Mutating a minibinder against an N-acetyltransferase

The target is an N-acetyltransferase from Oxalobacteraceae, possibly a single domain of it: MAELRVEIARSADMPDVLALYAEGGYTGGVASADRVFVARLGSELAGAVRLCPEGGTTMLRGMQVRARYQRMGVGRALLRACVPFLDAGVAYCLPYTHLVAFYEAAGFRVAGVDEIPEFLRRRLEGYLAEGQRLLAMRRGPGADGAS

The starting binder has 94 residues: MDEEEREDARRGIRIILRILKKIVRELRNNGSRMPDDEFREKISLFRDYVNFGLEHYSEHMSEEERREFLELRNDFLREVRREMRRRGLPPPPL

Predicted starting complex, target first:
Amino acid sequence: MAELRVEIARSADMPDVLALYAEGGYTGGVASADRVFVARLGSELAGAVRLCPEGGTTMLRGMQVRARYQRMGVGRALLRACVPFLDAGVAYCLPYTHLVAFYEAAGFRVAGVDEIPEFLRRRLEGYLAEGQRLLAMRRGPGADGAS
Amino acid sequence: MDEEEREDARRGIRIILRILKKIVRELRNNGSRMPDDEFREKISLFRDYVNFGLEHYSEHMSEEERREFLELRNDFLREVRREMRRRGLPPPPL
């Protein structure tokens, strides 16, 4: 049986990541400064996520799990692998509203527009104007212990 | 080693070219009604994919792929310049 493995992406992983994002309709892209995590079952890429330095913060973006591997703990494994890197400072994400509990398990909490950087507020407002059901979440000092 | 690496790179190049084509098409077809923030975001996305492709794959590009890349960059710049003039916008931030 293939074991789920999560690693920081190497250059050889990136064509698979690009394919996953294209297949899933993810349009946020990739950048050279990103820290990308990949989840594999055997040789097959099951999912990926980006940690993106933006505005002195870390944005968690591009959490994508291939359809046939959904509900198998891939997203949770990716998120868990991110935690040591998220502990370095303040992090944000803009998840769909139905995913709040998923990100709360890693120490994110729902954040109001007055609790997020202006660049992120404008991004969120743009997505909401397009009809997307997203909200902002924040993780930072005290998040893992503050509940 | 080199053959497998070349094939991986060519697959990455083909995916990136597809993405870049979609961005140019969207800008051409919908650019006039994009909000300023969305317009700037499309510019950043295009730049990021071009830079990523050049950083990781440029030495493996065929002559045809290089030509297609150049044509897409030219198409992109033309559409951006048109919209920047119409909007009175400064160059995109770095």
């Amino acid at each position: 049986m293939a074991e789920l493995r999560v690693e920081i992406a190497r250059s050889a992983d990136m064509p698979d990541v690009l394919a996953l994002y294209a297949e899933g309709g993810y349009t946020g892209g990739v950048a050279s400064a990103d820290r990308v995590f990949v989840a594999r079952l055997g040789s097959e890429l099951a999912g990926a996520v980006r940690l993106c330095p933006e505005g002195g913060t870390t944005m968690l973006r591009g959490m994508q799990v291939r359809a046939r591997y959904q509900r198998m703990g891939v997203g949770r494994a990716l998120l868990r692998a991110c935690v040591p890197f998220l502990d370095a400072g303040v992090a944000y994400c803009l998840p769909y509203t139905h995913l709040v509990a998923f990100y709360e398990a890693a120490g994110f909490r729902v954040a109001g527009v007055d609790e997020i950087p202006e660049f992120l507020r404008r991004r969120l407002e743009g997505y909401l104007a397009e009809g997307q059901r997203l909200l902002a979440m924040r993780r930072g000092p005290g998040a893992d212990g503050a509940s | 080693m080199d053959e497998e690496e070349r094939e991986d790179a060519r697959r990455g190049i083909r995916i990136i070219l597809r993405i870049l084509k979609k961005i140019v098409r969207e800008l051409r077809n919908n650019g006039s009604r994009m909000p300023d923030d969305e317009f700037r975001e499309k510019i950043s996305l295009f730049r990021d994919y071009v830079n990523f492709g050049l950083e990781h794959y440029s030495e493996h590009m065929s002559e045809e792929e290089r030509r297609e890349f150049l044509e897409l960059r030219n198409d992109f710049l033309r559409e951006v310049r048109r919209e920047m003039r119409r909007r009175g916008l400064p160059p995109p931030p770095l």

The site on the target comprises a helical stretch from Ala12 to Glu23, a loop from Gly25 to Ser32, the strand residue Arg61, and a helix from Arg122 to Glu130. All structures and effects described here come from computational prediction, not measurement. Each round mutates the parent sequence, meaning the best binder so far.

Round 1 changes isoleucine 15 to alanine in the binder's first helix. The starting design has no reliable pose, so the isoleucine's contacts are unknown. Of the two, the variant is predicted to be by far the better binder, and it becomes the parent. Ala15 rests against target Leu18 and Ala19, where a small side chain probably lets the helices sit close together.

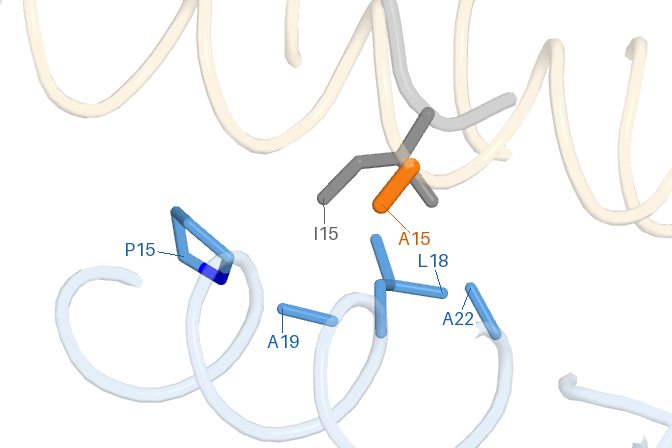
Isoleucine 15 to alanine near target Leu18 and Ala19, with the old side chain gray, the new one orange and target residues blue. These views use one predicted model apiece and draw its polar contacts as dashes; some don't hold up in repeat predictions, and the text doesn't count them.

Round 2 changes leucine 45 to tyrosine and tyrosine 57 to serine, both in the second helix. The leucine lies against target Gly28, and the tyrosine against target Pro15 and Leu18. Predicted affinity is greatly lowered, and the parent stays. No dependable pose emerges. Crowding at the loop or lost hydrophobic contact at position 57 could be responsible.

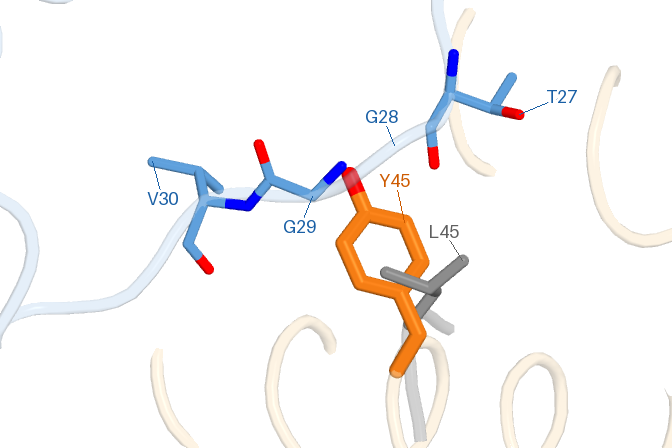
Leucine 45 to tyrosine, overlaid on the parent's pose beside target Thr27 to Val30.

Round 3 changes arginine 11 to glutamate, aspartate 37 to arginine and aspartate 48 to phenylalanine. Binder Arg11 and Asp37 form salt bridges with target Asp16 and Arg122 respectively, while binder Asp48 grazes target Val30. Calculations indicate that these mutations strongly disfavor complex formation, so they are dropped. The binder's placement becomes uncertain, plausibly because both salt bridges would turn into like-charge pairs.

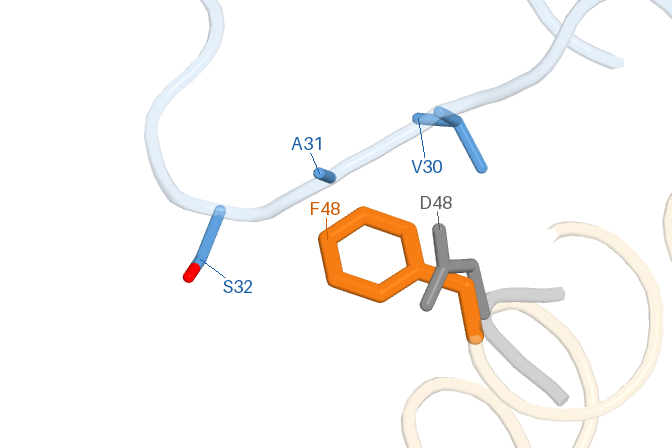
Aspartate 48 to phenylalanine, overlaid on the parent's pose near target Val30, Ala31 and Ser32.

Round 4 changes glutamate 38 to tyrosine and phenylalanine 52 to tyrosine. The glutamate sits near the like-charged target Glu130, and the phenylalanine contacts target Met14, Leu18 and Val30. Predicted binding rises sharply, and this variant becomes the parent. Binder Tyr38 lies across target Gly126, Tyr127 and Glu130, while binder Tyr52 keeps the old contacts and adds target Ala31. Binder Pro35 and Glu41 also gain packing nearby. Trading repulsion for aromatic contact may help, though neither mutation is tested alone.

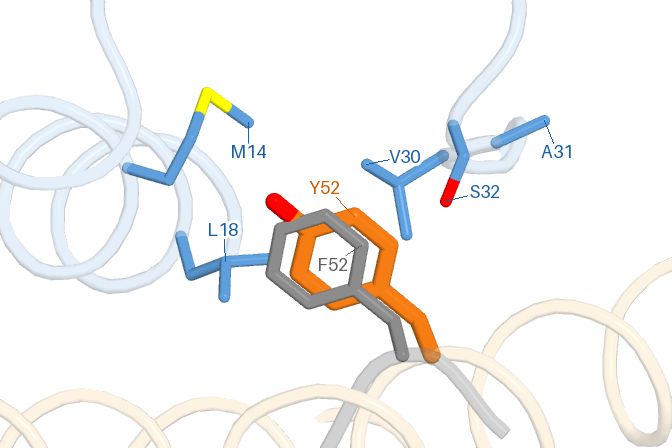
Phenylalanine 52 to tyrosine among target Met14, Leu18, Val30 and Ala31.

Round 5 changes leucine 45 to methionine and tyrosine 49 to glutamate. The leucine touches target Gly28. The tyrosine covers target Thr27, Gly29 and Val30 and hydrogen bonds to the Gly29 backbone. The binder's modelled grip is much loosened, and the parent stands. The variant cannot be placed reliably. Glutamate lacks both a ring and a side-chain hydrogen bond donor, which may matter here, but the methionine could contribute too.

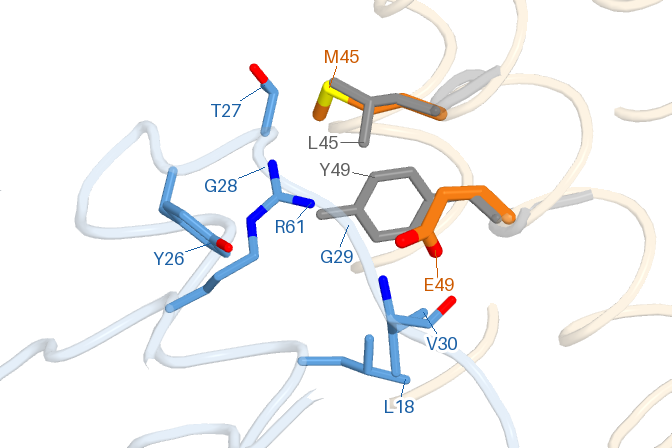
Tyrosine 49 to glutamate and leucine 45 to methionine, overlaid on the parent's pose along target Thr27 to Val30.

Round 6 changes arginine 11 to lysine, aspartate 37 to asparagine and leucine 72 to isoleucine. The arginine touches target Pro15 and pairs with Asp16. The aspartate pairs with target Arg122 but lies near Glu125, and the leucine, in the third helix, makes no lasting contact. The variant is the better predicted binder and takes over as parent. Binder Lys11 keeps the salt bridge and adds packing against target Asp16. Binder Asn37 hydrogen bonds to the target's Arg122 backbone, and Ile72 stays off the interface. Relief of repulsion from target Glu125 is one possible reason for the gain.

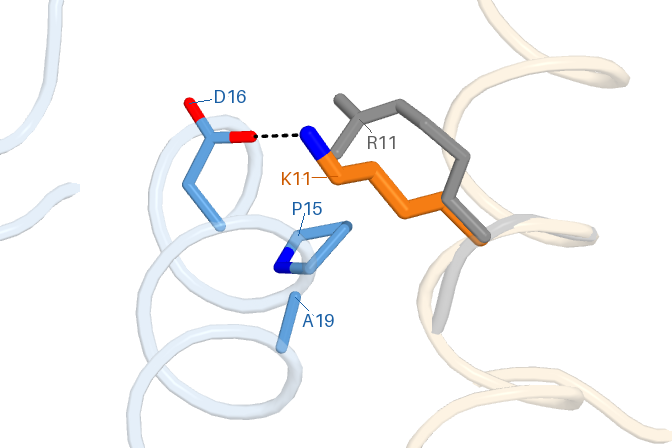
Arginine 11 to lysine beside target Pro15 and Asp16.

Round 7 changes aspartate 8 to leucine and proline 91 to leucine. The aspartate brushes target Ala12 and Pro15, while the loop proline has no persistent partner. Predicted affinity is neither appreciably raised nor lowered, so the parent is kept. Binder Leu8 meets target Ala12 and binder Leu91 remains unengaged, suggesting that both positions are peripheral.

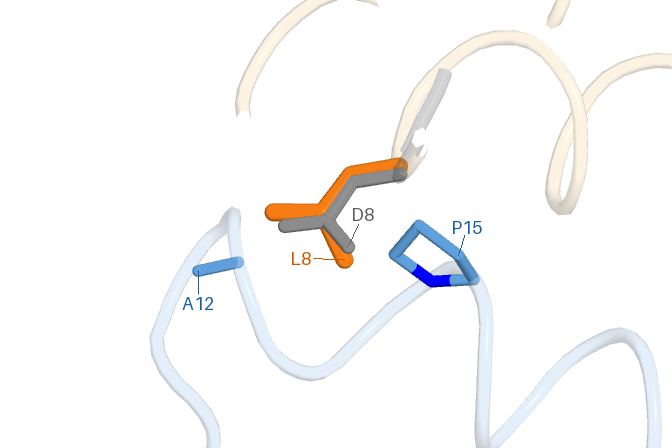
Aspartate 8 to leucine near target Ala12 and Pro15.

Round 8 changes proline 35 to histidine and glutamate 41 to aspartate. The proline, in a loop, touches target Ala129 and Glu130, and the glutamate forms salt bridges with target Arg61 and Arg123. The pair is computed to be about neutral toward complex formation and is not retained. Binder His35 contacts target Gly126 and Ala129, with a backbone hydrogen bond to Glu130. The shorter Asp41 keeps target Arg123, loses Arg61 and hydrogen bonds to Tyr127. Gains and losses seem to cancel.

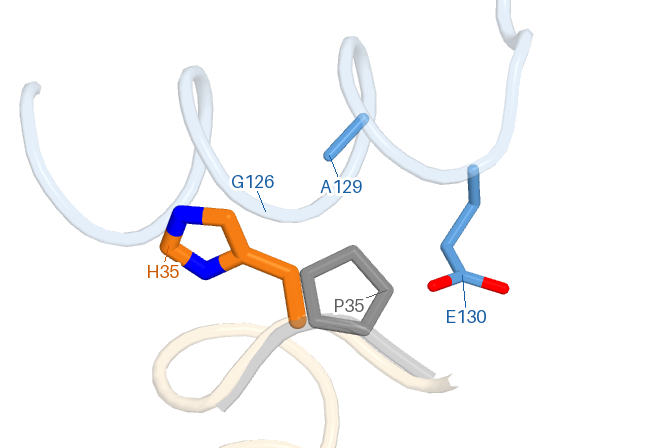
Proline 35 to histidine beside target Gly126, Ala129 and Glu130.

Round 9 changes only tyrosine 49 to leucine, replacing the ring that covers the target loop and bonds to its Gly29 backbone. Predicted binding drops steeply, and the parent remains. The binder adopts a different pose, with its Leu49 against target Pro15 and Leu18. Hydrophobicity alone appears insufficient to hold this position on the loop.

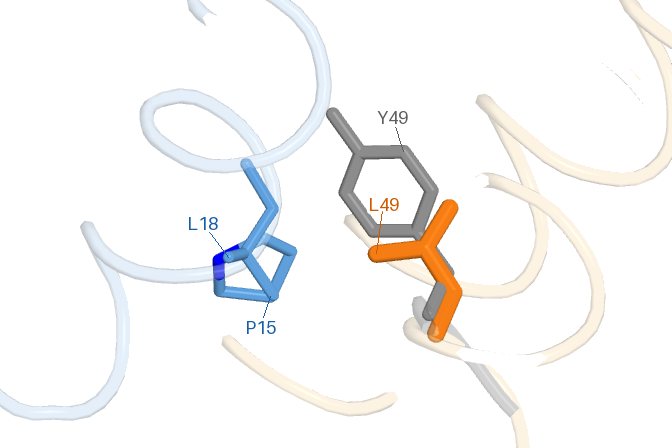
Tyrosine 49 to leucine near target Pro15 and Leu18, with the old binder overlaid on the new pose.

Round 10 changes serine 44 to arginine, at a second-helix position with no regular target contact. The modelled grip stays much as it was, as does the parent. Binder Arg44 comes close to target Arg61 and Arg123. Repulsion might be expected, so the contacts do not explain this tolerance.

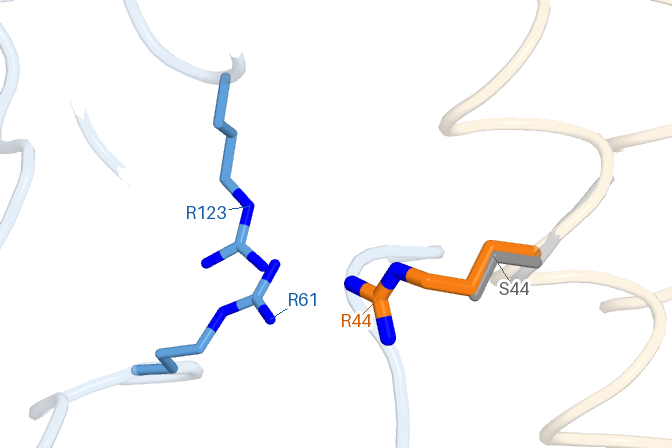
Serine 44 to arginine near target Arg61 and Arg123.

Round 11 changes arginine 18 to isoleucine, where the binder's first helix leans on target Ala22. Neither sequence is clearly the better predicted binder, so the parent continues. The isoleucine makes the same contact, which suggests that the arginine's charge contributes little.

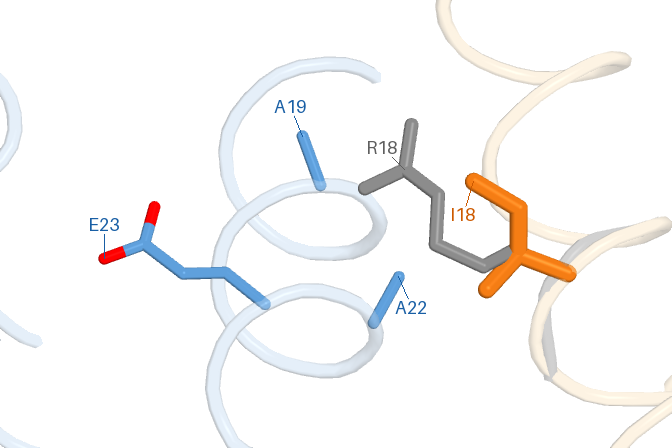
Arginine 18 to isoleucine near target Ala19, Ala22 and Glu23.

Round 12 changes lysine 11 to valine, alanine 15 to isoleucine and glutamate 55 to aspartate. The lysine pairs with target Asp16, the alanine touches target Leu18 and Ala19, and the glutamate hydrogen bonds to target Ser32. Predicted affinity is greatly lowered, and the variant is discarded. The salt bridge and hydrogen bond disappear. Binder Ile15 adds a contact with target Pro15, yet the first helix loses contacts farther along with target Ala22, Gly25 and Thr27. As round 1 suggests, isoleucine may wedge the helices apart, although all three mutations could play a part.

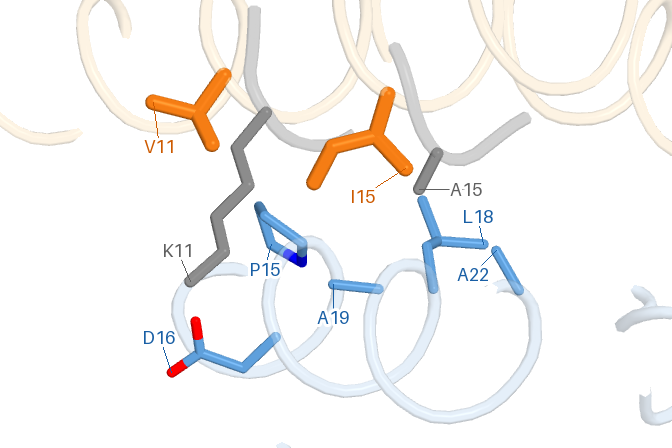
Alanine 15 to isoleucine and lysine 11 to valine, facing target Pro15, Asp16, Leu18 and Ala19.

Round 13 changes lysine 11 to isoleucine and tyrosine 57 to isoleucine. The lysine contacts target Pro15 and Asp16, and the tyrosine contacts target Leu18. Calculations indicate that complex formation is strongly disfavored, leaving the parent in place. There is no trustworthy pose to inspect, but isoleucine can supply neither the salt bridge nor the tyrosine's reach, and either loss may count.

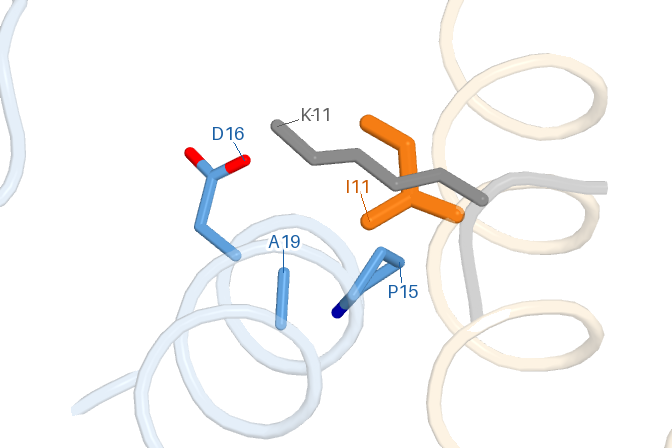
Lysine 11 to isoleucine, overlaid on the parent's pose near target Pro15 and Asp16.

Round 14 changes alanine 15 to valine and isoleucine 16 to threonine. Both original residues touch target Leu18, and the alanine also meets Ala19. Predicted binding drops markedly, so the parent is retained. The complex is too uncertain to assign contacts. Branched valine may crowd the helix pairing, while polar threonine may be a poorer partner for the target's leucine.

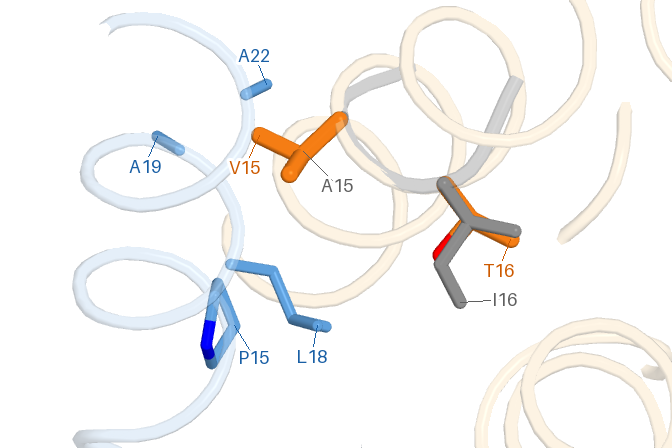
Alanine 15 to valine and isoleucine 16 to threonine, overlaid on the parent's pose near target Leu18 and Ala19.

Round 15 changes glycine 12 to alanine, lysine 22 to arginine and asparagine 30 to arginine, all in the first helix. The glycine skims target Pro15 and Leu18, the lysine lies on target Gly25 and Thr27, and the asparagine has no consistent partner. The computed grip is essentially unchanged, and the mutations are not adopted. Binder Ala12 touches target Pro15, binder Arg22 keeps the lysine's contacts, and binder Arg30 pairs with target Glu130. Binder Tyr57 loses target Leu18, perhaps offsetting the gains.

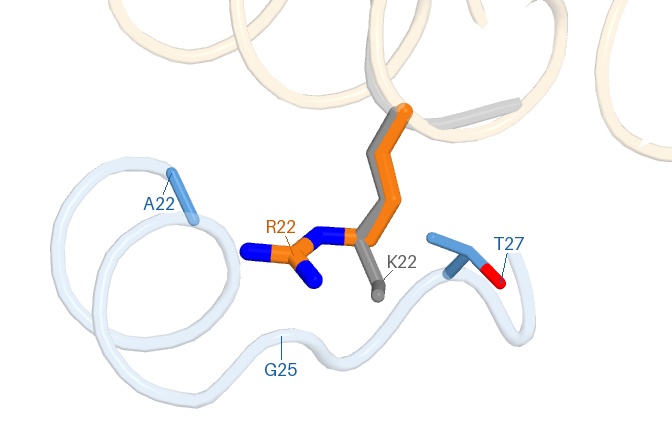
Lysine 22 to arginine beside target Ala22, Gly25 and Thr27.

Round 16 changes alanine 15 to isoleucine, tyrosine 49 to glycine and histidine 56 to methionine. The originals respectively touch target Leu18 and Ala19, cover the target loop, and hydrogen bond to target Ser32. The parent is by far the better predicted binder and stays. The variant finds no convincing pose, consistent with the cost of isoleucine 15 and of losing tyrosine 49 in earlier rounds. The methionine's effect cannot be separated.

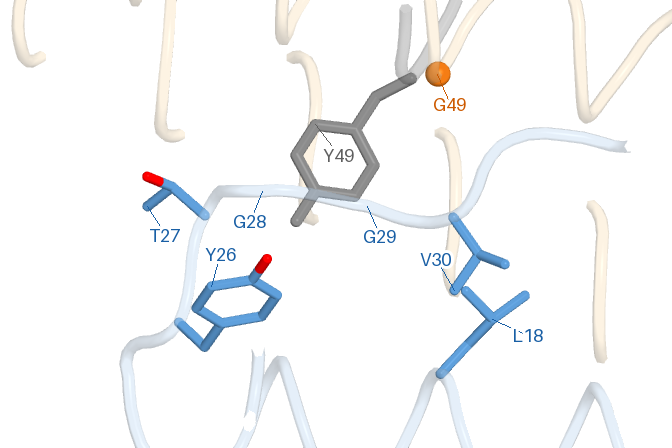
Tyrosine 49 to glycine near target Thr27 to Val30.

Round 17 changes lysine 11 to tyrosine, glycine 12 to tryptophan and tyrosine 38 to arginine. The lysine pairs with target Asp16, the glycine lightly contacts target Pro15 and Leu18, and the tyrosine spans target Gly126, Tyr127 and Glu130. Predicted affinity is lowered substantially, and the parent holds. No reliable pose results. Possible causes include the lost salt bridge, crowding by tryptophan and the missing ring at position 38.

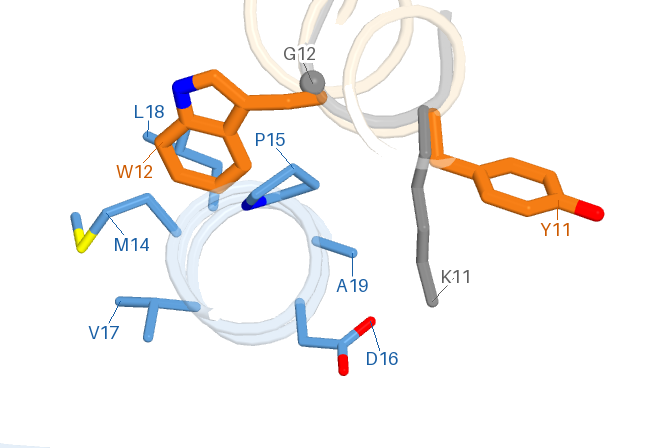
Lysine 11 to tyrosine and glycine 12 to tryptophan, overlaid on the parent's pose along target Met14 to Ala19.

Round 18 changes glutamate 41 to tryptophan and tyrosine 49 to asparagine. The glutamate pairs with target Arg61 and Arg123, and the tyrosine covers the target loop and bonds to its backbone. The combination is computed to be roughly neutral toward complex formation, so the parent is unchanged. Binder Trp41 lies against both arginines and target Tyr127, to which it hydrogen bonds. Binder Asn49 hydrogen bonds to the backbone of target Thr27. Keeping a bond to the loop may explain why asparagine is tolerated, though the tryptophan could be compensating.

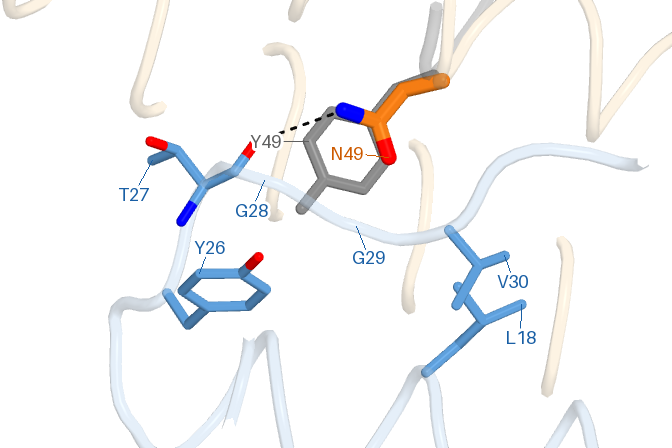
Tyrosine 49 to asparagine beside target Thr27 to Val30.

The best design overall is the round 6 variant, which also carries the mutations of rounds 1 and 4. It has a confidently modelled interface and is predicted to bind far better than the start: MDEEEREDARKGIRAILRILKKIVRELRNNGSRMPDNYFREKISLFRDYVNYGLEHYSEHMSEEERREFLEIRNDFLREVRREMRRRGLPPPPL

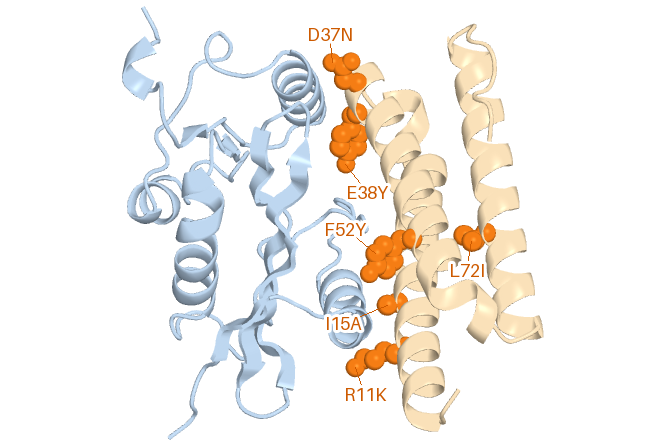
The final complex, with the target pale blue, the binder pale orange and side chains that differ from the start as orange spheres.

Against the target's Pro15 to Ala19 surface, the predictions favor a small residue at binder position 15, with hydrophobic Ile16 and Tyr57 reaching target Leu18. They also favor a positive charge at position 11, facing target Asp16. Branched residues at 15 are best avoided, and every variant lacking a positive charge at 11 fares poorly, though always alongside other mutations.

Along the target loop, the predictions favor binder Leu45, Tyr52 and a residue at 49 that can hydrogen bond to the backbone. Tyrosine is the best supported choice there, and leucine is one to avoid. Binder Glu55 and His56 add hydrogen bonds to target Ser32. At the target's Arg122 to Glu130 helix, the favored designs carry aromatic Tyr38 and neutral Asn37 in place of acidic residues near target glutamates, while position 41 can meet the target's arginines through charge or ring packing. Extra contacts at binder positions 8 and 30 bring no evident predicted gain in the combinations tried.